Side-chain changes in a nanobody against a leucine-rich repeat protein

The target is a leucine-rich repeat domain-containing protein from Lachnospiraceae, possibly a single domain of it: MSDQLNEIGDRAFFGCGSLDLLIIPDSVTKIGQDAFTGTNKQFIIQCSFGSYAEEYARKNKIKYQLV

The starting binder is a nanobody (VHH): EVQLQASGGGLVQAGGSLRLSCAASGRTYSILRMAWFRQAPGKEREFVTAIDWSDGDTSYTDSVKGRFTISRDNAKNTVYLEMNSLKPEDTAVYYCATSNVYDPDTSRLSRSYAYWGQGTQVTVSS

Here is the predicted structure of the unmutated complex.
């Protein structure tokens, strides 16, 4: 993801079964409805400690790794 | 890197109590979960308990529920395992481990933990 990206839209990665990993930068402060619904079981978000992406992933029970 | 130092083991009579500590150092801001595993002689390493670093959620294997309590001290980057009503079958080397991955489906699996302590021996006599 670009460091200048500030949001991920509704359904942006909906049904992306080939998406294994997404690095979400600290600049992202909004993630839309169903953005990652239907991604594969191995999908993981990489994000920074204390980022919006971390809070979002934990709240939505999406696998993530701190980088 | 994260380095883990487990301590507090010893010899105790059945029905007794013991408190283990696991202190973390290094890249401690990357800790998401800390867990205790144990390995009895001749057996495979098994999950005992874990605590999520951010929200404090805990999980326990069934055989220790109601007897063991995991807790944390974020200021010291340390977790504790308070073990009460100890039984001879609790005899094992207790290992602490940590993960920088949040995975709601695999928190009890040893492969989900990247860093491991050397372990501390707990022996419960009958």

The site spans the target's helical residues Glu54, Ala57 and Arg58, strand residues Ile44, Tyr64, Gln65 and Leu66, and loop residues Phe49, Lys61, Ile62, Lys63 and Val67. It offers positive charges, nonpolar surface and exposed backbone. Residues are numbered sequentially along each chain, with no antibody scheme.

At the start, the nanobody's third binding loop, CDR3, hydrogen-bonds to the target's backbone at Tyr64 and Leu66. CDR1 rests against those same residues, and CDR2 meets the target's Arg58. All structures here are computed, and every outcome is a prediction from scoring them, not a measurement.

1. What happens when the starting design takes Val101Ile/Thr106Gly, both in CDR3? Result: the variant is far superior by the score and becomes the best design so far. Val101 lies against the target's Gln65, while isoleucine, one carbon larger, also reaches its Ile44 and Lys63. Binder position 106 makes no lasting contact before or after, and binder Asp55 loses its salt bridge to target Arg58. The wider nonpolar contact may explain the gain, but glycine could also alter the loop's shape, so neither change can be credited alone.

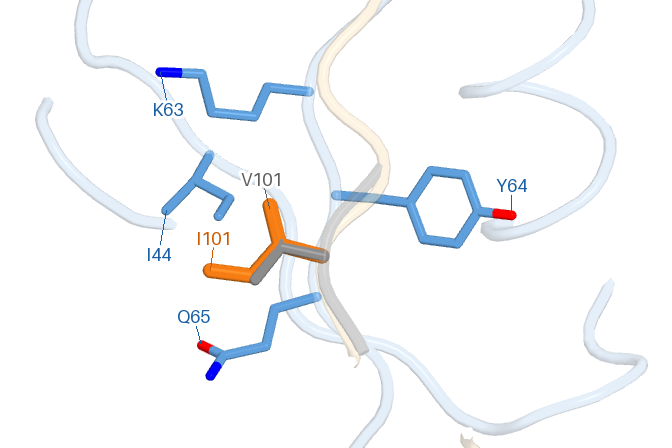
Val101Ile beside target Ile44, Lys63 and Gln65, with the old side chain in gray, the new one in orange and the target's residues in blue. In every panel, a dashed line is a polar contact in that particular model; the text follows the consensus of the predictions, so the two can differ.

2. How does Ile101Leu/Tyr102Gly, at adjacent CDR3 positions, fare? Result: it is much less likely to bind, by the model, and is dropped. Leu101 still meets target Ile44 and Gln65 but leaves Lys63. Gly102 keeps the backbone hydrogen bond to target Tyr64 but gives up tyrosine's packing against the target's Arg58, Lys61, Ile62 and Tyr64. Binder Asp52 and Ser54 also lose their bonds to Arg58, as does binder Asp103 to Lys63. Removing the ring is probably costly, though the two changes are not separated here.

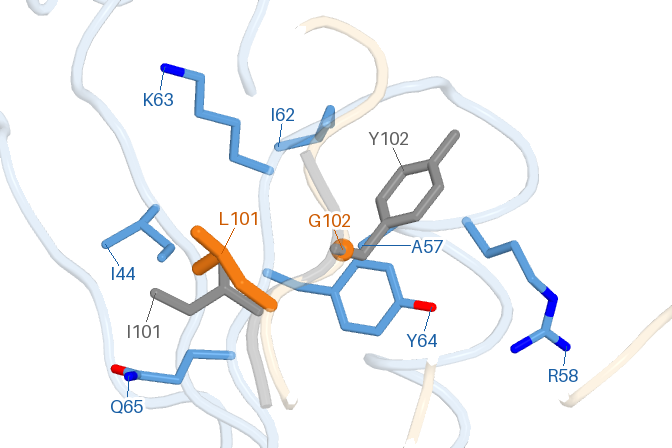
Ile101Leu/Tyr102Gly with target Ile44, Arg58, Ile62, Lys63, Tyr64 and Gln65.

3. What does Pro104Phe do further along CDR3? Result: it is predicted to weaken binding greatly, so proline stays. Proline sits against target Lys61 and Lys63, whereas phenylalanine meets only Lys61. Binder Tyr102 also comes away from target Lys61 and Ile62. Proline restricts the backbone, and that stiffness may help position the nearby tyrosine.

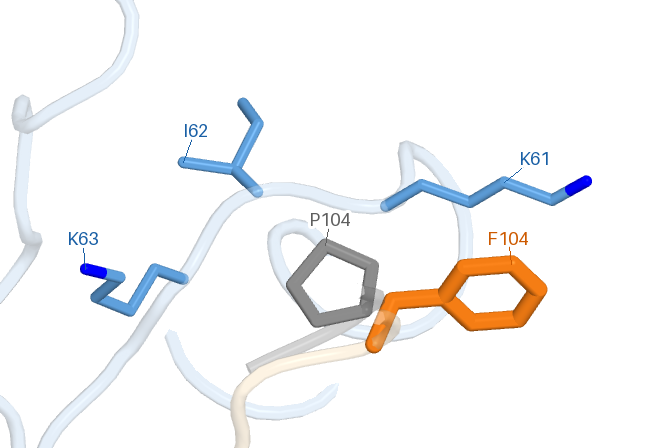
Pro104Phe next to target Lys61, Ile62 and Lys63.

4. What if Tyr102Leu trades the CDR3 ring for a branched nonpolar chain? Result: the variant is far inferior by the score and is set aside. Leucine keeps the backbone bond and packing with target Tyr64, but not the contacts with Arg58, Lys61 and Ile62. Binder Asp52 loses its salt bridge, and binder Asn100 its hydrogen bonds to target Leu66. Being nonpolar seems insufficient without tyrosine's reach and flat face.

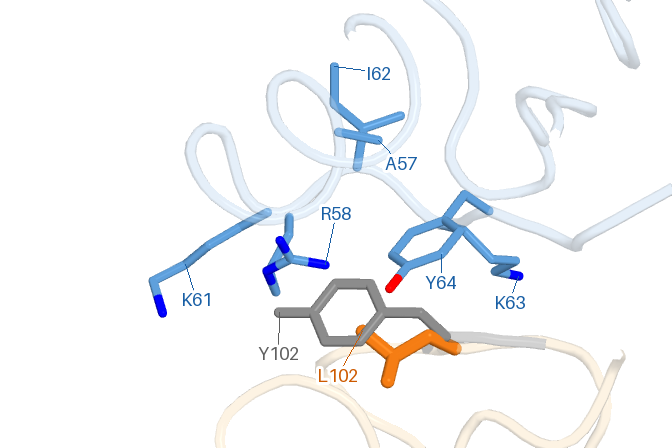
Tyr102Leu among target Arg58, Lys61, Ile62 and Tyr64.

5. In CDR1, what is the effect of Ser30Met? Result: it is predicted to strengthen binding and is carried forward. Serine only grazes target Leu66, while methionine settles against both Leu66 and Val67. A long, flexible, nonpolar chain plausibly suits these hydrophobic neighbors better than a short polar one.

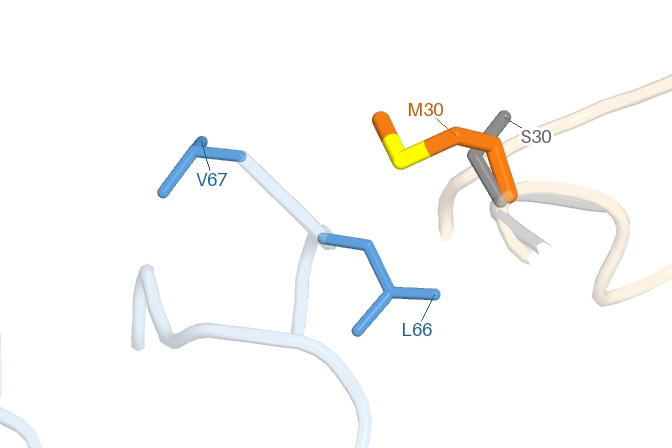
Ser30Met near target Leu66 and Val67.

6. How does the design respond to Asn100Phe in CDR3? Result: it is less likely to bind, by the model, and asparagine remains. Asn100 hydrogen-bonds to the backbone of target Leu66 through both its own backbone and its side chain. Phenylalanine makes neither bond and only brushes the target's Tyr64, Gln65 and Leu66. The binder's Tyr29, Ile101 and Tyr102 also lose some packing. The added bulk apparently cannot repay the lost polar pairing.

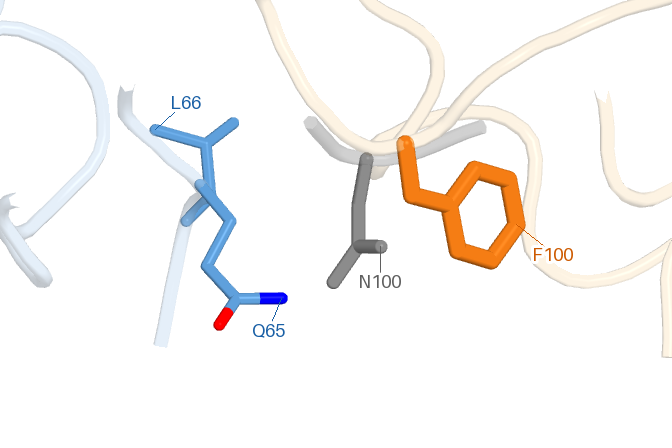
Asn100Phe alongside target Gln65 and Leu66.

7. What about Ser54Ile in CDR2? Result: this variant is superior by the score and is now the best design so far. Serine's hydrogen bond to target Arg58 gives way to isoleucine packing against that residue, and binder Asp55 regains its salt bridge there. Arginine has a hydrocarbon stem as well as a charged tip, so a nonpolar neighbor combined with acidic ones may make fuller use of it.

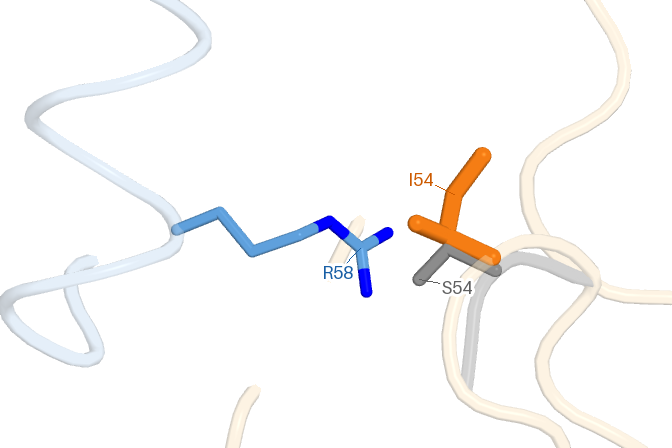
Ser54Ile beside target Arg58.

8. How does a flexible chain compare with the CDR3 ring in Tyr102Met? Result: the change is predicted to weaken binding and is not kept. Methionine holds the backbone bond and packing with target Tyr64 but loses the target's Arg58, Lys61 and Ile62. Binder Pro104 picks up Ile62, while binder Tyr29 leaves target Phe49. Length without the ring's breadth appears to cover too little of this surface.

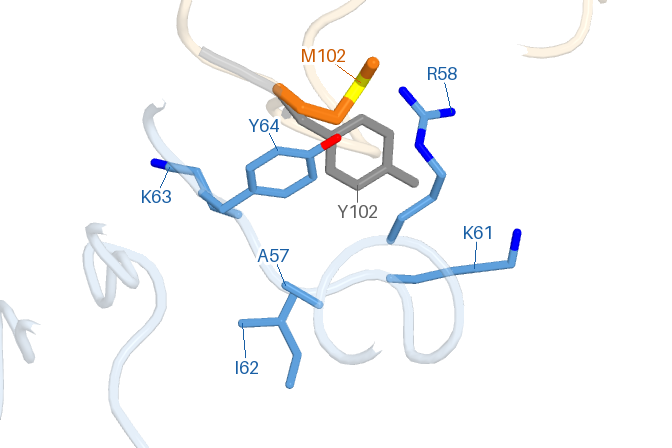
Tyr102Met with target Arg58, Lys61, Ile62 and Tyr64.

9. What follows from Asn100Leu, which puts a nonpolar chain of similar size into CDR3? Result: the variant is inferior by the score and is discarded. The hydrogen bonds to target Leu66 vanish, and leucine merely skims the target's Tyr64 and Gln65. Binder Ile101 regains a lapsed contact with target Ile44, but binder Tyr29 and Tyr102 lose target Phe49 and Lys61, respectively. Since size changes little, asparagine's amide looks like the important feature.

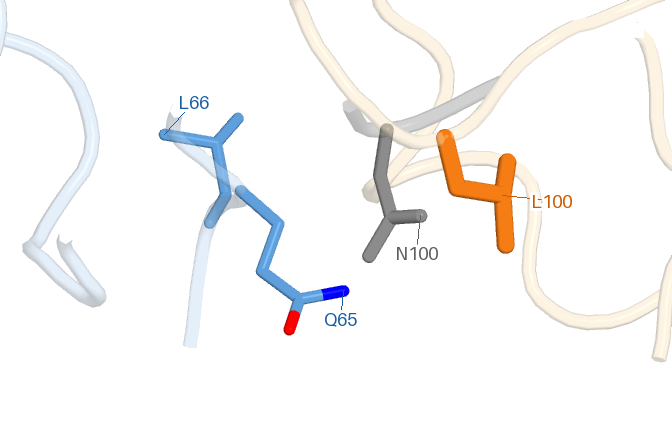
Asn100Leu next to target Gln65 and Leu66.

10. Where do two conservative CDR3 changes, Asn100Gln/Ile101Val, lead? Result: by the model, the variant is much less likely to bind, and neither change is kept. Gln100 lies loosely along the target strand without the bonds to Leu66, although Val101 contacts target Ile44, Lys63 and Gln65. The binder's Tyr29, Tyr102 and Pro104 each lose some packing. Glutamine's extra carbon may misplace the amide, but the return to valine could share the cost.

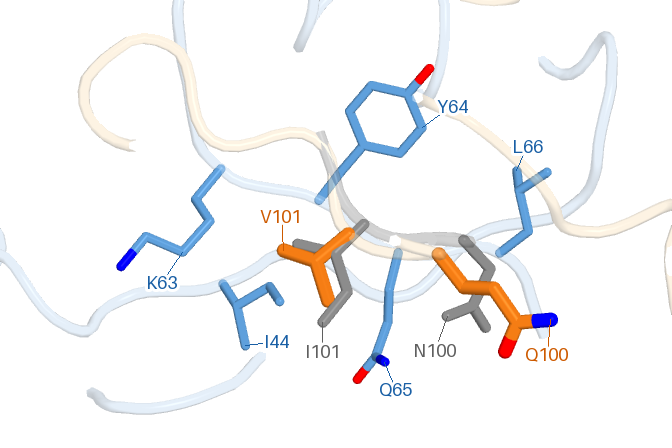
Asn100Gln/Ile101Val with target Ile44, Lys63, Gln65 and Leu66.

11. What does the small polar side chain of Tyr102Asn do in CDR3? Result: it is predicted to weaken binding sharply, and tyrosine stays. Asparagine retains only the backbone bond and packing with target Tyr64, while binder Pro104 gains contact with target Ile62. That backbone bond survives with glycine, leucine, methionine and asparagine alike, which suggests that tyrosine's advantage lies in its side chain.

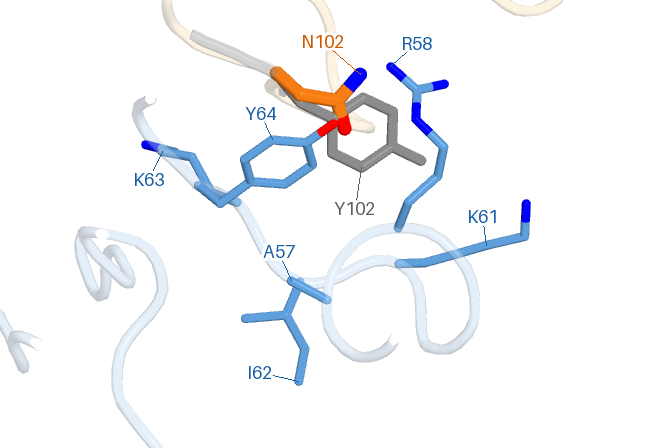
Tyr102Asn among target Arg58, Lys61, Ile62 and Tyr64.

12. What happens when Tyr29Ser removes a ring from CDR1? Result: the variant is about level by the score, so the best design so far stands. Serine contacts target Phe49, as tyrosine does. This position does not seem to need an aromatic side chain.

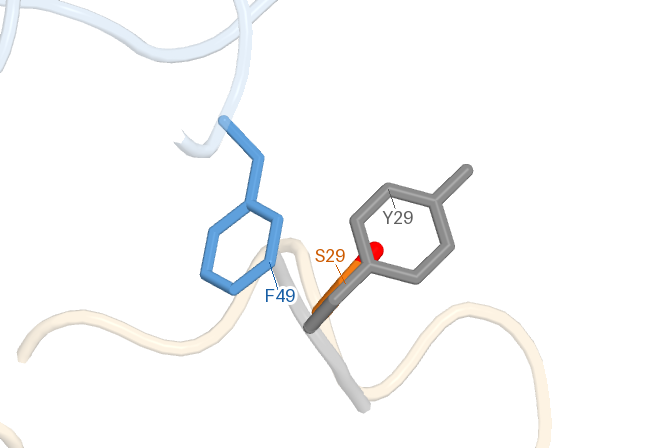
Tyr29Ser beside target Phe49.

13. How does Leu32Gly, also in CDR1, turn out? Result: it is far inferior by the score and is dropped. Leucine nestles against target Tyr64 and Leu66, whereas glycine hardly reaches Leu66. The binder's Tyr29, Met30 and Tyr102 lose packing too. New contacts, from binder Trp53 to target Phe49 and from binder Ile54 to target Glu54, do not compensate. Leucine probably fills a hydrophobic space and helps seat the surrounding loops.

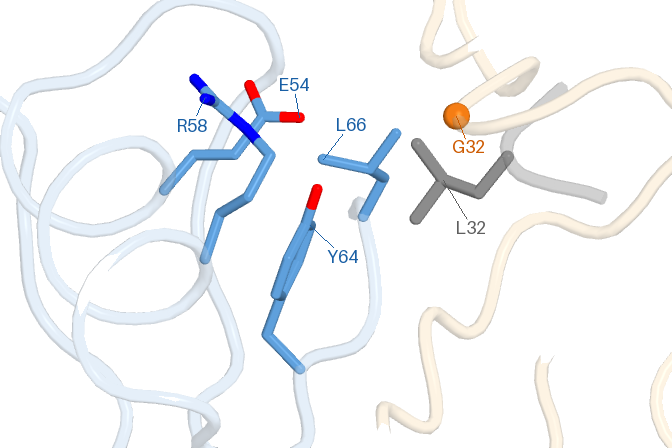
Leu32Gly with target Glu54, Arg58, Tyr64 and Leu66.

14. What if Ile54Arg puts a positive charge into CDR2? Result: the variant is about as likely to bind, by the model, and isoleucine is retained. The new arginine forms a salt bridge with target Glu54 and still lies against target Arg58, but this brings like charges close together. The attraction and repulsion may roughly cancel.

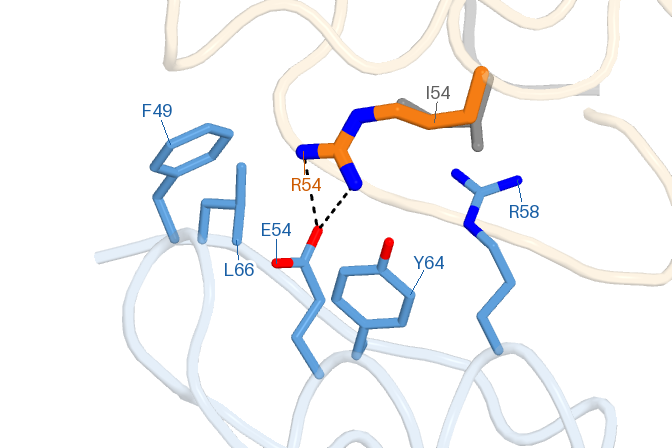
Ile54Arg near target Phe49, Glu54, Arg58 and Tyr64.

15. What comes of Asp52Asn/Pro104Phe, in CDR2 and CDR3? Result: the pair is predicted to weaken binding greatly and is not adopted. Neutral Asn52 has no stable target contact, and the salt bridges from binder positions 52 and 55 to target Arg58 both disappear. Phe104 rests on target Lys61 and Ile62, which binder Tyr102 loses. Pro104Phe alone is already very unfavorable in variant 3, so the cost of removing the charge is unclear.

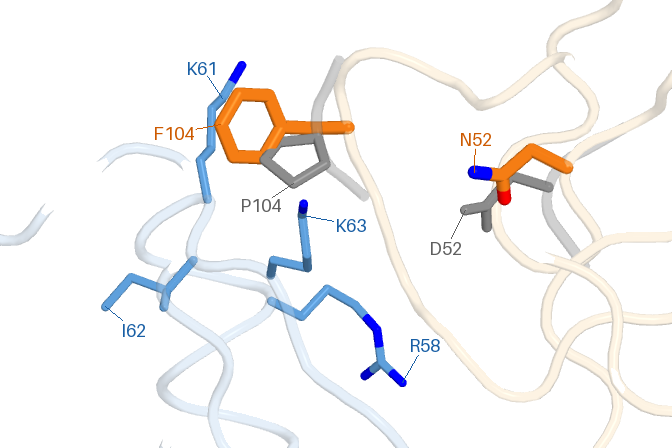
Asp52Asn/Pro104Phe with target Arg58, Lys61, Ile62 and Lys63.

16. How does Leu32Phe/Tyr102Met fare, adding a ring to CDR1 and taking one from CDR3? Result: it is much less likely to bind, by the model, and is set aside. Phe32 meets target Tyr64 and Leu66 as leucine does, while Met102 again holds only Tyr64. The binder's Asp52, Ile54 and Asp55 all lose their interactions with target Arg58. The decline exceeds that of Tyr102Met alone, so the bulkier Phe32 may add to it, perhaps by displacing CDR2.

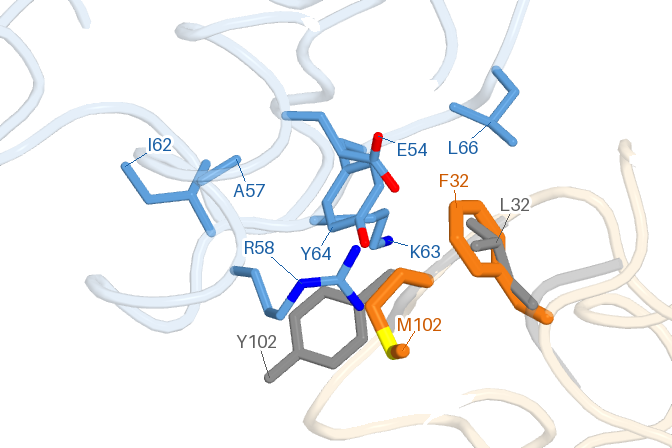
Leu32Phe/Tyr102Met among target Arg58, Ile62, Tyr64 and Leu66.

The best design overall carries Ser30Met/Ser54Ile/Val101Ile/Thr106Gly. It is far superior to the start by the score, and its interface is predicted with confidence. Its sequence is: EVQLQASGGGLVQAGGSLRLSCAASGRTYMILRMAWFRQAPGKEREFVTAIDWIDGDTSYTDSVKGRFTISRDNAKNTVYLEMNSLKPEDTAVYYCATSNIYDPDGSRLSRSYAYWGQGTQVTVSS

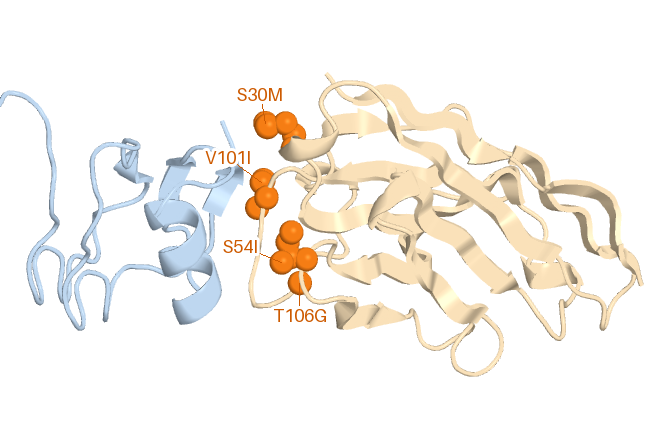
The whole final complex, with the target in pale blue, the binder in pale orange and the side chains that differ from the start as orange spheres.

For this target, the predictions favor a CDR3 that pairs with the exposed strand and covers the surface beside it. On the binder, that means Asn100 to hydrogen-bond with the backbone of target Leu66, and the broad ring of Tyr102 to span target Arg58, Lys61, Ile62 and Tyr64. Binder Pro104 appears to support this arrangement. Binder Ile101 is favored together with Gly106, and binder Asp103, never varied, supplies a negative charge for target Lys63.

Around this core, the predictions favor nonpolar binder side chains, Met30 and Leu32, over the target's Tyr64, Leu66 and Val67. Target Arg58 seems best served by packing from binder Ile54 alongside the acidic Asp52 and Asp55. The binder tolerates serine at 29 and arginine at 54 without predicted gain. The changes to avoid are replacing the ring at 102 with a nonaromatic residue, putting nonpolar or probably longer side chains at 100, exchanging Pro104 for phenylalanine, and stripping the side chain from position 32.